Client: A lysine in a loop of my target, competence protein ComEA from Gammaproteobacteria, forms salt bridges with two acidic side chains of my starting antibody Fv. I want to understand that site and its surroundings.

The target sequence is: MKKIFFLSALFSLNAWAAPVNINTADAQTISESLKGIGLKKAEAIIKYRTEQGAFKSLDDLTHVSGIGPKTVEANKADILFSTPGKK

The starting design is: VH: EVQLQQSGTVLARPGASVKMSCKASGYIFTLSAMHWVKQRPGQGLEWIGTIEVYNGVTSYNQKFKGKAKLTAVTSASTAYMEVSSLTNEDSAVYYCTRLGSPSPNRTSYWGQGTSVTVSS VL: DVLMTQTPLSLPVSLGDQASISCRSSQSVVDPNGITYLEWYLQKPGQSPKLLIYKASNRASGVPDRFSGSGSGTDFTLKISRVEAEDLGVYYCFQDYDGYTFGGGTKLEIK

This is the structural model for those sequences.
């Protein structure tokens, strides 16, 4: 029982470092996982990918309003993507 | 100006390996993905794989798993592809490319190609 | 894997003619929001490929308006309204909806 709580705490710390798939994640997940990206910016990311299509690389995120190269650089270890047809 | 400058022509023996380079300039290399494409003489384009430069995450066409290895050195702004266990089927021009961007330029950037000839 | 089939393999034309190139995918390359992940590239002799059309119908930067793309789902067409000498080369369709796949190519050449 005590060891299970210890493992849960460790997984919580490590799991929160897991990368976010920017092409599939919802706004809540994006805003909770990425530094300097609040809910409003996360919604802008989703709006962009919905209207323009999936991001092909991390630098494509800099085309989203309010997201510049410095913000993307700060999060580059926490972001991944795939082609939109892969689930 | 975005540029992708590839390494020069390679003449290789069967069974050898070749490692070719793609030096990038004019954009933030560490935020990008790099794709590699094969074109045999008189043949079409064949996608090999991609590397997300910062984290080293790769995805390969099934055909090239174990044949091609993609890497990048961010301090040198250079992506690499190694093709191993060379056969005549590996004789081709190999391109590095950013493929088309959906963003404001709405264009693509391709290296000039690296020609590899495998002969015994 | 998504297969891309182009027709014709070779398309001989006279300068000033209209040209039409077909591309068919083995499955839809359209996402639930209606975005089409279909591109057209031109490779001129001795050159690297260059993007012409993205999202099935949008011209890339610097591409003349005589190039137009159309289609949806699995069937796509590239049209050139008045072929010029600079348009000669091999045209490839490309999908990046599920993986990454080029079509086999269509060579546009003078009769």
């Amino acid at each position: 029982m005590k060891k299970i709580f210890f493992l849960s705490a460790l997984f919580s710390l490590n799991a929160w470092a897991a990368p976010v798939n920017i092409n599939t994640a919802d706004a809540q997940t994006i805003s909770e996982s990425l530094k300097g990206i609040g809910l409003k910016k996360a919604e802008a990311i989703i709006k962009y990918r919905t209207e323009q299509g999936a991001f092909k690389s991390l630098d494509d995120l800099t085309h989203v309003s309010g997201i510049g190269p410095k913000t993307v650089e700060a999060n580059k270890a926490d972001i991944l993507f795939s082609t939109p047809g892969k689930k | 100006e975005v540029q992708l400058q590839q390494s020069g022509t390679v003449l290789a023996r069967p069974g050898a390996s070749v490692k070719m380079s793609c030096k990038a300039s004019g954009y933030i290399f560490t935020l990008s993905a790099m794709h590699w494409v094969k074109q045999r003489p008189g043949q079409g384009l064949e996608w090999i794989g991609t590397i997300e430069v910062y984290n080293g995450v790769t995805s390969y066409n099934q055909k090239f798993k174990g044949k091609a290895k993609l890497t990048a050195v961010t301090s040198a702004s250079t992506a690499y592809m190694e093709v191993s266990s060379l056969t005549n089927e590996d004789s081709a021009v190999y391109y590095c490319t950013r493929l088309g961007s959906p963003s404001p330029n709405r264009t693509s950037y391709w290296g000039q190609g690296t020609s590899v000839t495998v002969s015994s | 894997d998504v297969l891309m089939t182009q027709t014709p393999l070779s398309l001989p034309v006279s300068l000033g003619d209209q040209a039409s190139i077909s591309c068919r995918s083995s499955q839809s390359v359209v996402d639930p929001n209606g975005i089409t992940y279909l591109e057209w590239y031109l490779q001129k002799p001795g050159q690297s490929p260059k993007l012409l059309i993205y999202k099935a119908s949008n011209r890339a930067s610097g591409v003349p308006d005589r190039f137009s793309g159309s289609g949806s789902g699995t069937d796509f067409t590239l049209k050139i309204s008045r072929v010029e000498a600079e348009d000669l080369g091999v045209y490839y369709c490309f999908q990046d909806y599920d993986g990454y796949t080029f079509g086999g190519g269509t060579k546009l050449e003078i009769k």

Consultant: That is Lys56, and the site extends over neighboring loops and helices. The structures and binding effects here are all computed, and only experiments could confirm them. Antibody residues carry a VH or VL label, unlabelled residues are the target's, and numbering runs sequentially along each chain. Each change is made on the best design so far and compared with it.

Client: VL Asn33, in CDR-L1, rests against Thr50. What happens with VL Asn33 to His?

Consultant: The predicted effect is neutral, so the change is not kept. Histidine meets the same threonine, and VL Ile35 picks up Gln52. Either polar side chain seems adequate here.

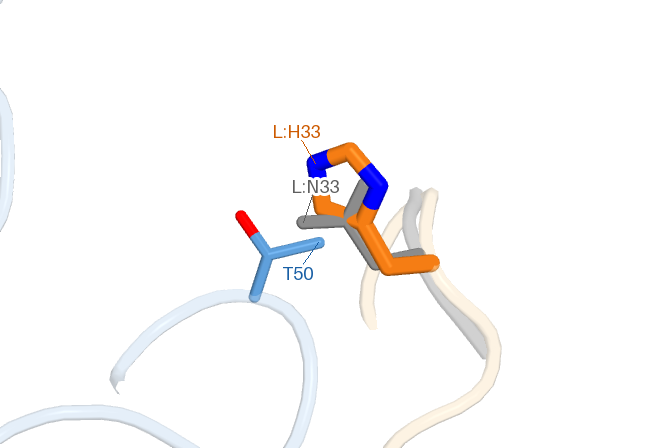
VL Asn33 to His beside Thr50, with the old side chain in gray, the new one in orange and target residues in blue. Throughout, dashed lines are the polar contacts of just the one model drawn; the description keeps to bonds found in a majority of the models.

Client: VH Leu31, in CDR-H1, makes backbone-to-backbone hydrogen bonds with Leu58 and Asp59, and lies against both, as well as Val72 and Glu73. What about VH Leu31 to Ile?

Consultant: It is predicted to be harmless but no help, and leucine stays. Isoleucine reproduces those contacts, as one might expect of a hydrophobic side chain of equal size.

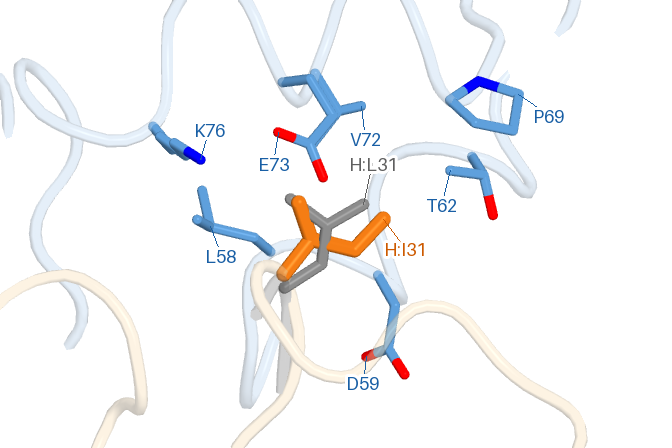
VH Leu31 to Ile among Leu58, Asp59, Val72 and Glu73.

Client: Nearby, VH Ala33 only grazes Lys56 and Ser57. How does VH Ala33 to Trp fare?

Consultant: The calculation neither favors nor disfavors it, so alanine remains. Tryptophan lies against Lys56, Ser57 and Phe81, while VL gains some contacts and loses others, including a hydrogen bond from the VL Tyr97 backbone to Thr83. The gains and losses may cancel.

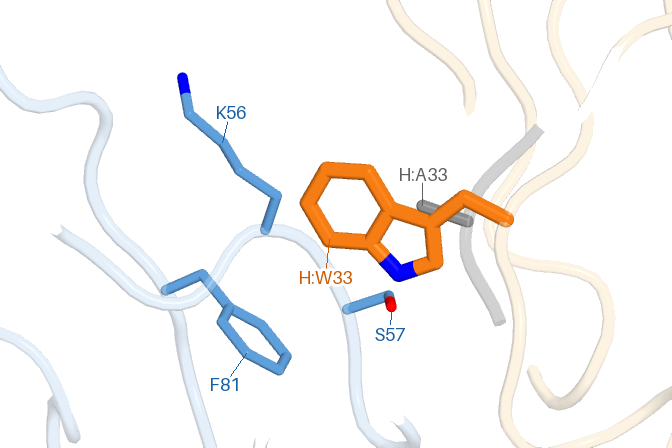
VH Ala33 to Trp with Lys56, Ser57 and Phe81.

Client: In the same loop, VH Ser32 brushes Ser57 and Asp59. And VH Ser32 to Asp?

Consultant: Predicted binding is about the same, and the change is set aside. Aspartate settles against Ser57 and VH Val57 reaches Leu80, but VH Arg98 loses its salt bridge to Asp59, and VH Leu31 leaves Val72 and Glu73. It looks like an even trade.

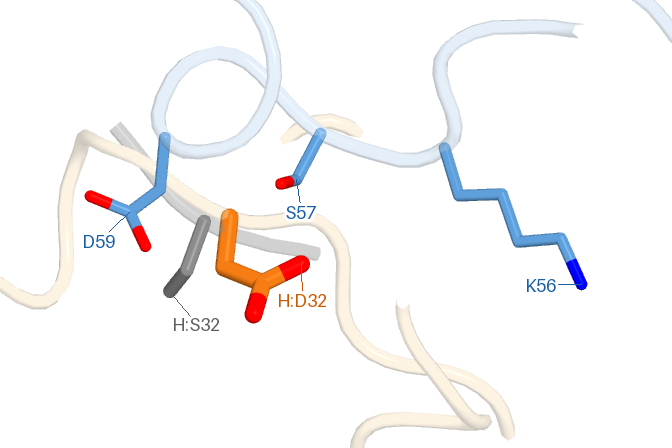
VH Ser32 to Asp near Lys56, Ser57 and Asp59.

Client: VL Tyr37, in CDR-L1, lies against Gly53, Ala54 and Pro84 and hydrogen-bonds to the Ala54 backbone. What does VL Tyr37 to Val do?

Consultant: It is predicted to impair binding, so tyrosine stays. Valine has no stable contact with the target, and VL Lys55 loses its hydrogen bonds to Gln52. CDR-H3 finds new contacts with Tyr48 and Gln52, apparently without compensating. Valine is probably too short to reach the surface that the ring covers.

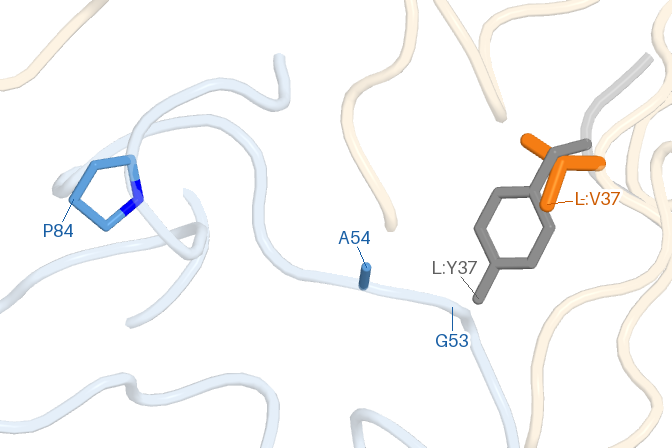
VL Tyr37 to Val with Gly53, Ala54 and Pro84.

Client: Take that same tyrosine, with its packing and its bond to Ala54. What about VL Tyr37 to Arg?

Consultant: This design is disfavored by the calculation and dropped. Arginine keeps the Ala54 hydrogen bond but loses the packing and brings a positive charge close to Lys56. The antibody shifts on the target, and the salt bridge from VL Asp96 to Lys56 breaks. I infer that the hydrogen bond cannot stand in for the ring, and that repulsion may add to the cost.

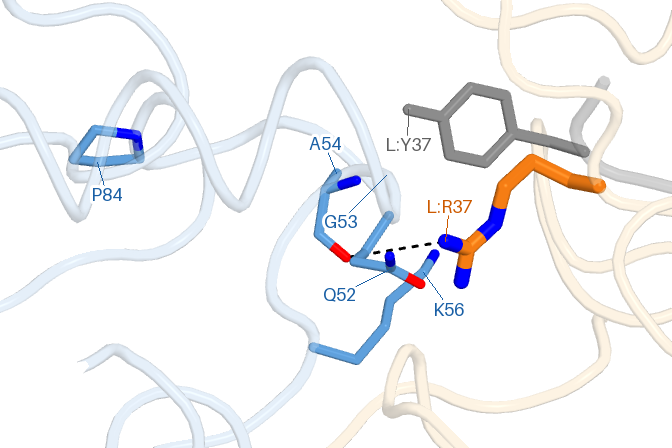
VL Tyr37 to Arg with Gly53, Ala54, Lys56 and Pro84.

Client: VL Glu39, in CDR-L1, supplies the other salt bridge to Lys56. How does VL Glu39 to Asp come out?

Consultant: It is predicted to be harmless, though with no gain to carry forward. Aspartate, one carbon shorter, makes no lasting contact with the target. That suggests this particular bridge is dispensable, perhaps because VL Asp96 still pairs with the lysine.

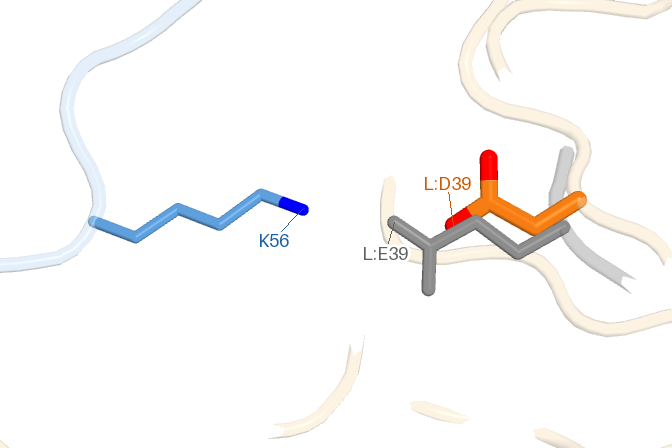
VL Glu39 to Asp and the target's Lys56.

Client: VH Gly100, in CDR-H3, has only a glancing contact with Lys56. What follows from VH Gly100 to Leu?

Consultant: The predicted effect is neutral, and glycine is retained. Leucine hardly engages Lys56 either. VH Val57 gains Leu80 while VH Leu31 loses Val72 and Glu73, so the added bulk seems only to redistribute contacts.

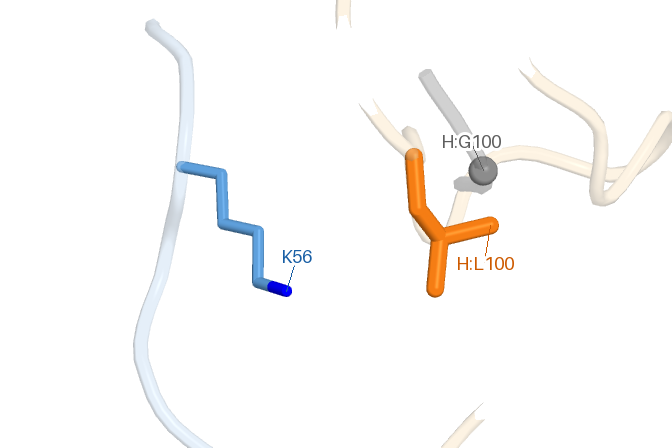
VH Gly100 to Leu and the target's Lys56.

Client: Back to VL Tyr37 and its contacts with Gly53, Ala54 and Pro84. What of VL Tyr37 to Gln?

Consultant: The predicted effect is negative, so tyrosine again stays. Glutamine merely skims Gly53, Ala54 and Lys56. As with valine, VL Lys55 loses its hydrogen bonds to Gln52 while CDR-H3 gains contacts. Valine, arginine and glutamine all give up the packing against Gly53 and Pro84, which points to the broad, flat ring as the likely asset.

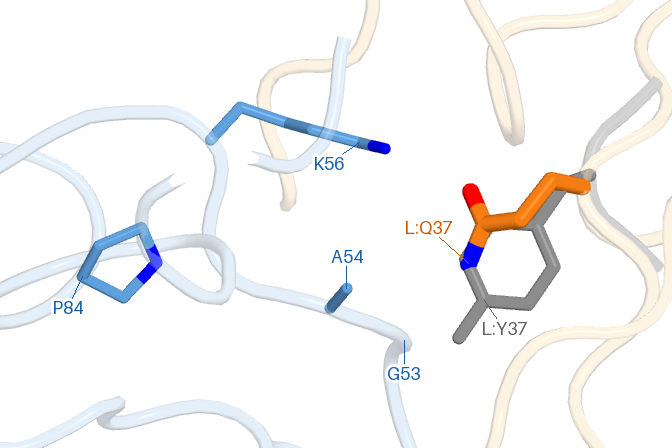
VL Tyr37 to Gln with Gly53, Ala54, Lys56 and Pro84.

Client: VH Leu31 still touches Leu58, Asp59, Val72 and Glu73. How about VH Leu31 to Val?

Consultant: The calculation shows no real preference, and the starting design remains the best design so far. Valine keeps just the backbone bond with Leu58 and the packing against Asp59, while VH Val57 gains Leu80. The contacts don't readily explain why so much loss is tolerated.

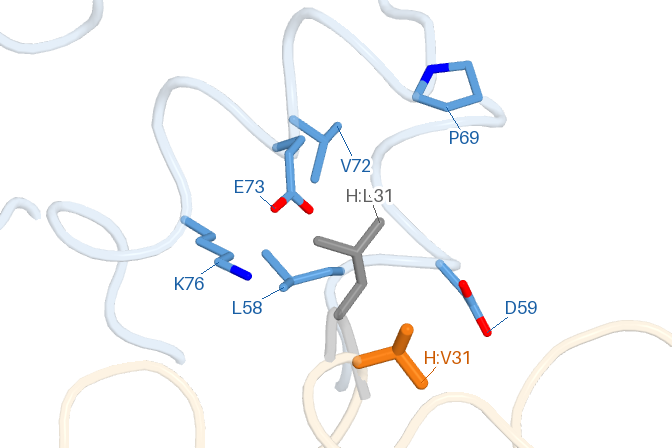
VH Leu31 to Val among Leu58, Asp59, Val72 and Glu73.

Client: And on that same patch, VH Leu31 to Phe?

Consultant: This is predicted to improve binding, and it becomes the best design so far. Phenylalanine preserves leucine's backbone bonds and packing and extends to Thr62 and Pro69. Elsewhere, VH Tyr54 gains a hydrogen bond to the Ile79 backbone, and VL Ile35 meets Gln52. The larger ring probably fills space between the helices that leucine, isoleucine and valine all leave open.

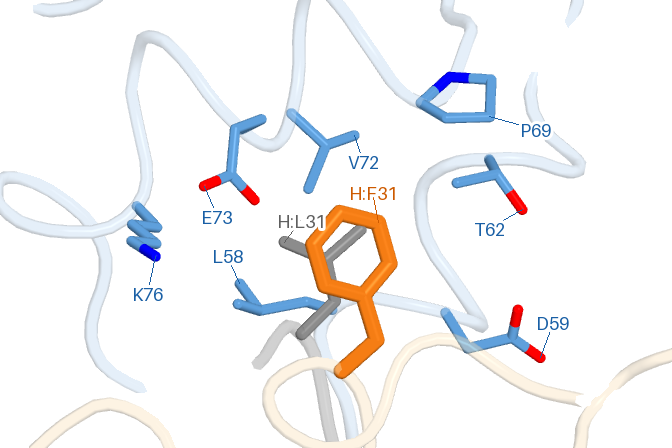
VH Leu31 to Phe among Leu58, Asp59, Thr62, Pro69, Val72 and Glu73.

Client: With VH Phe31 in place, VH Ile28 in the same loop scarcely reaches Pro69. What does VH Ile28 to Gln do?

Consultant: It is predicted to be neither helpful nor harmful, and is not adopted. Glutamine only brushes Glu73. VH Tyr54 exchanges its contacts with Leu58, Ile79 and Phe81 for one with Ala77, and VH Pro104 meets His63. With neither side chain much engaged, the position appears peripheral.

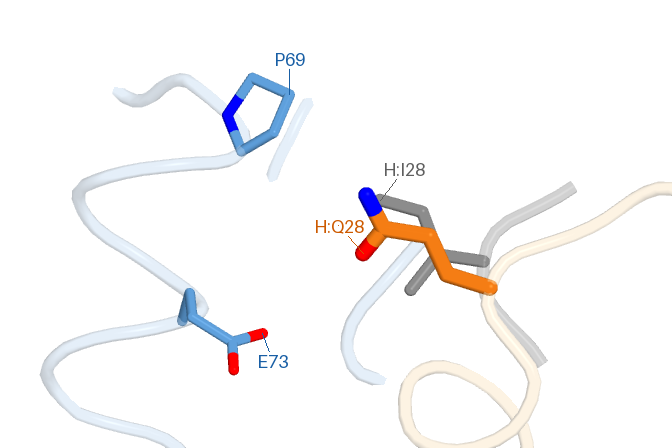
VH Ile28 to Gln near Pro69 and Glu73.

Client: VL Ile35, in CDR-L1, now sits against Gln52 and Gly53. What about VL Ile35 to Leu?

Consultant: That change is predicted to be harmful, so isoleucine stays. Leucine touches Glu51 and Gln52 but leaves Gly53. The two side chains have the same size and branch at different carbons, so shape may matter against this stretch of the target, although so small a shift in contacts is only a partial explanation.

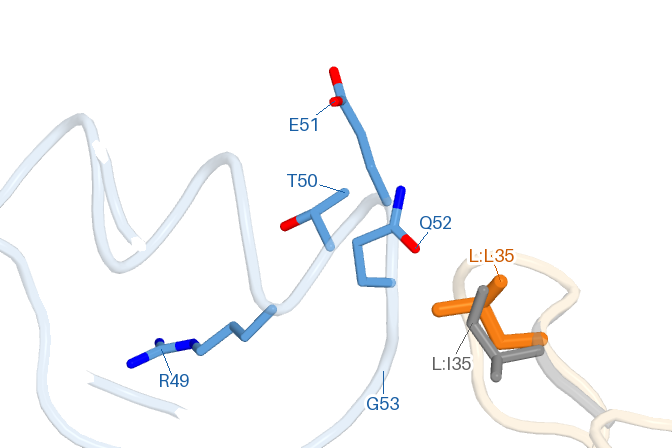
VL Ile35 to Leu beside Glu51, Gln52 and Gly53.

Client: VH Ser103, in CDR-H3, leans on His63. How does VH Ser103 to Asn fare?

Consultant: Binding is predicted to be essentially unchanged, and serine remains. Asparagine keeps the contact and adds a hydrogen bond to His63. Such a bond may bring little net gain because both partners could otherwise bond to water.

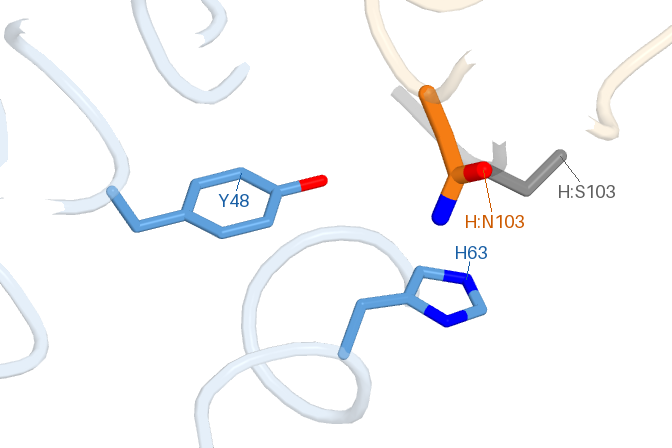
VH Ser103 to Asn with Tyr48 and His63.

Client: VL Asp96, in CDR-L3, has its salt bridge to Lys56. What happens with VL Asp96 to Phe?

Consultant: The calculation disfavors it, and aspartate is kept. The ring rests against Lys56 but cannot replace the charge pairing. VL Tyr37 also loses Pro84, and VL Tyr97 loses its backbone bond with Gly85. This acid seems to matter more than VL Glu39, though the ring's bulk could share the blame.

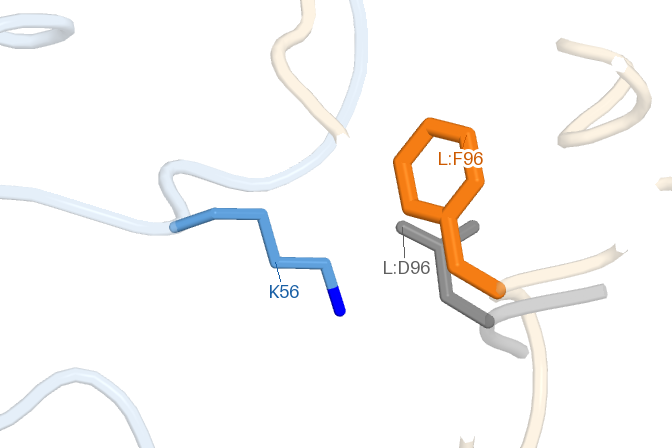
VL Asp96 to Phe and the target's Lys56.

Client: VH Ser32 still makes only light contact with Ser57 and Asp59. And VH Ser32 to Gln?

Consultant: The predicted effect is neutral, so it goes no further. Glutamine is just as loosely engaged with those residues, and VL Ile35 slips off Gln52. Neither it nor aspartate appears to offer anything over serine.

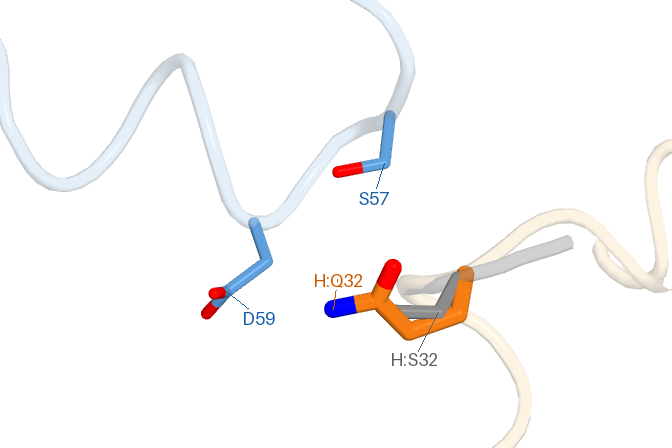
VH Ser32 to Gln near Ser57 and Asp59.

Client: VH Glu52, in CDR-H2, is only just in contact with Lys56. What does VH Glu52 to Leu do?

Consultant: It is favored by the calculation and joins VH Phe31 in the best design so far. Leucine fits against Ser57, the VL Asp96 backbone gains a hydrogen bond to Lys56, and VH Ile28 settles on Pro69. The glutamate has no salt bridge to the lysine, so a plausible reading is that leucine removes a charge that is costly to bury and supplies packing in its place.

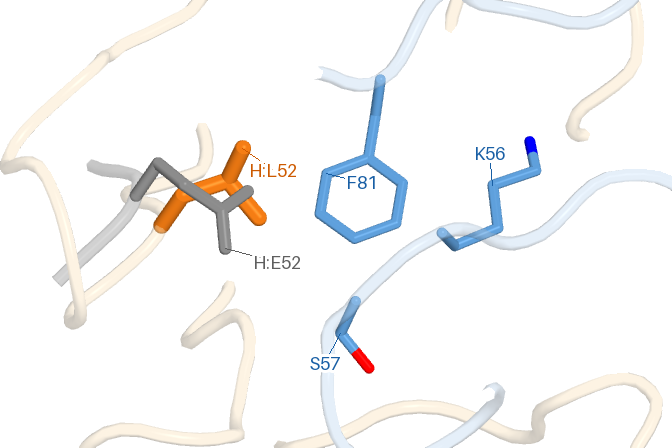
VH Glu52 to Leu with Lys56, Ser57 and Phe81.

Client: In that design, VH Ser103 still rests on His63. What about VH Ser103 to Lys?

Consultant: It is predicted to be harmless, without benefit, and serine stays. Lysine maintains the His63 contact, while a salt bridge between VL Asp98 and Lys86 is lost. Since serine, asparagine and lysine fare alike, this position seems permissive.

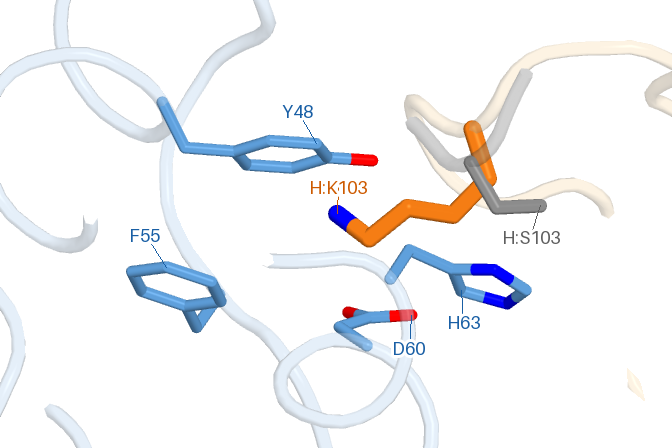
VH Ser103 to Lys with Tyr48, Phe55, Asp60 and His63.

Client: Which design comes out best overall?

Consultant: The one carrying VH Leu31 to Phe and VH Glu52 to Leu. The calculation favors it over the start by a large margin, and its interface is predicted with confidence.

Its sequence is: VH: EVQLQQSGTVLARPGASVKMSCKASGYIFTFSAMHWVKQRPGQGLEWIGTILVYNGVTSYNQKFKGKAKLTAVTSASTAYMEVSSLTNEDSAVYYCTRLGSPSPNRTSYWGQGTSVTVSS VL: DVLMTQTPLSLPVSLGDQASISCRSSQSVVDPNGITYLEWYLQKPGQSPKLLIYKASNRASGVPDRFSGSGSGTDFTLKISRVEAEDLGVYYCFQDYDGYTFGGGTKLEIK

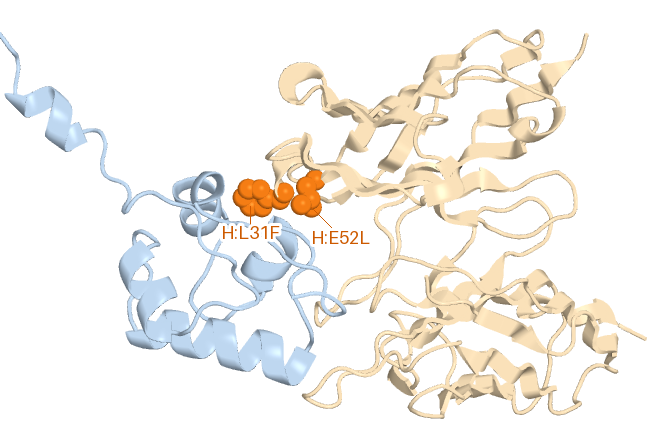
The whole final complex, with the target in pale blue, the antibody in pale orange and the changed side chains, VH Phe31 and VH Leu52, as orange spheres.

Client: So what does this target want from a binder?

Consultant: On VH, the predictions favor an aromatic ring at position 31, reaching Thr62 and Pro69 while its backbone bonds with Leu58 and Asp59, and a hydrophobic leucine over glutamate at position 52, against Ser57. On VL, they favor tyrosine at 37 for Gly53, Ala54 and Pro84, isoleucine at 35, and aspartate at 96 to pair with Lys56. The modelled interface also includes VH Tyr54 by Lys76 and Phe81, VH Arg98 with Asp59, and VL Lys55 with Gln52, although no design tests those directly.

The predictions argue against a small, flexible or positively charged replacement for VL Tyr37, leucine for VL Ile35, and a bulky hydrophobic residue for VL Asp96. They are indifferent to the changes tried at VH 28, 32, 33, 100 and 103 and at VL 33 and 39, even where contacts are added. What they reward is well-fitted nonpolar packing, with the backbone hydrogen bonds and the VL Asp96 salt bridge to Lys56 left intact.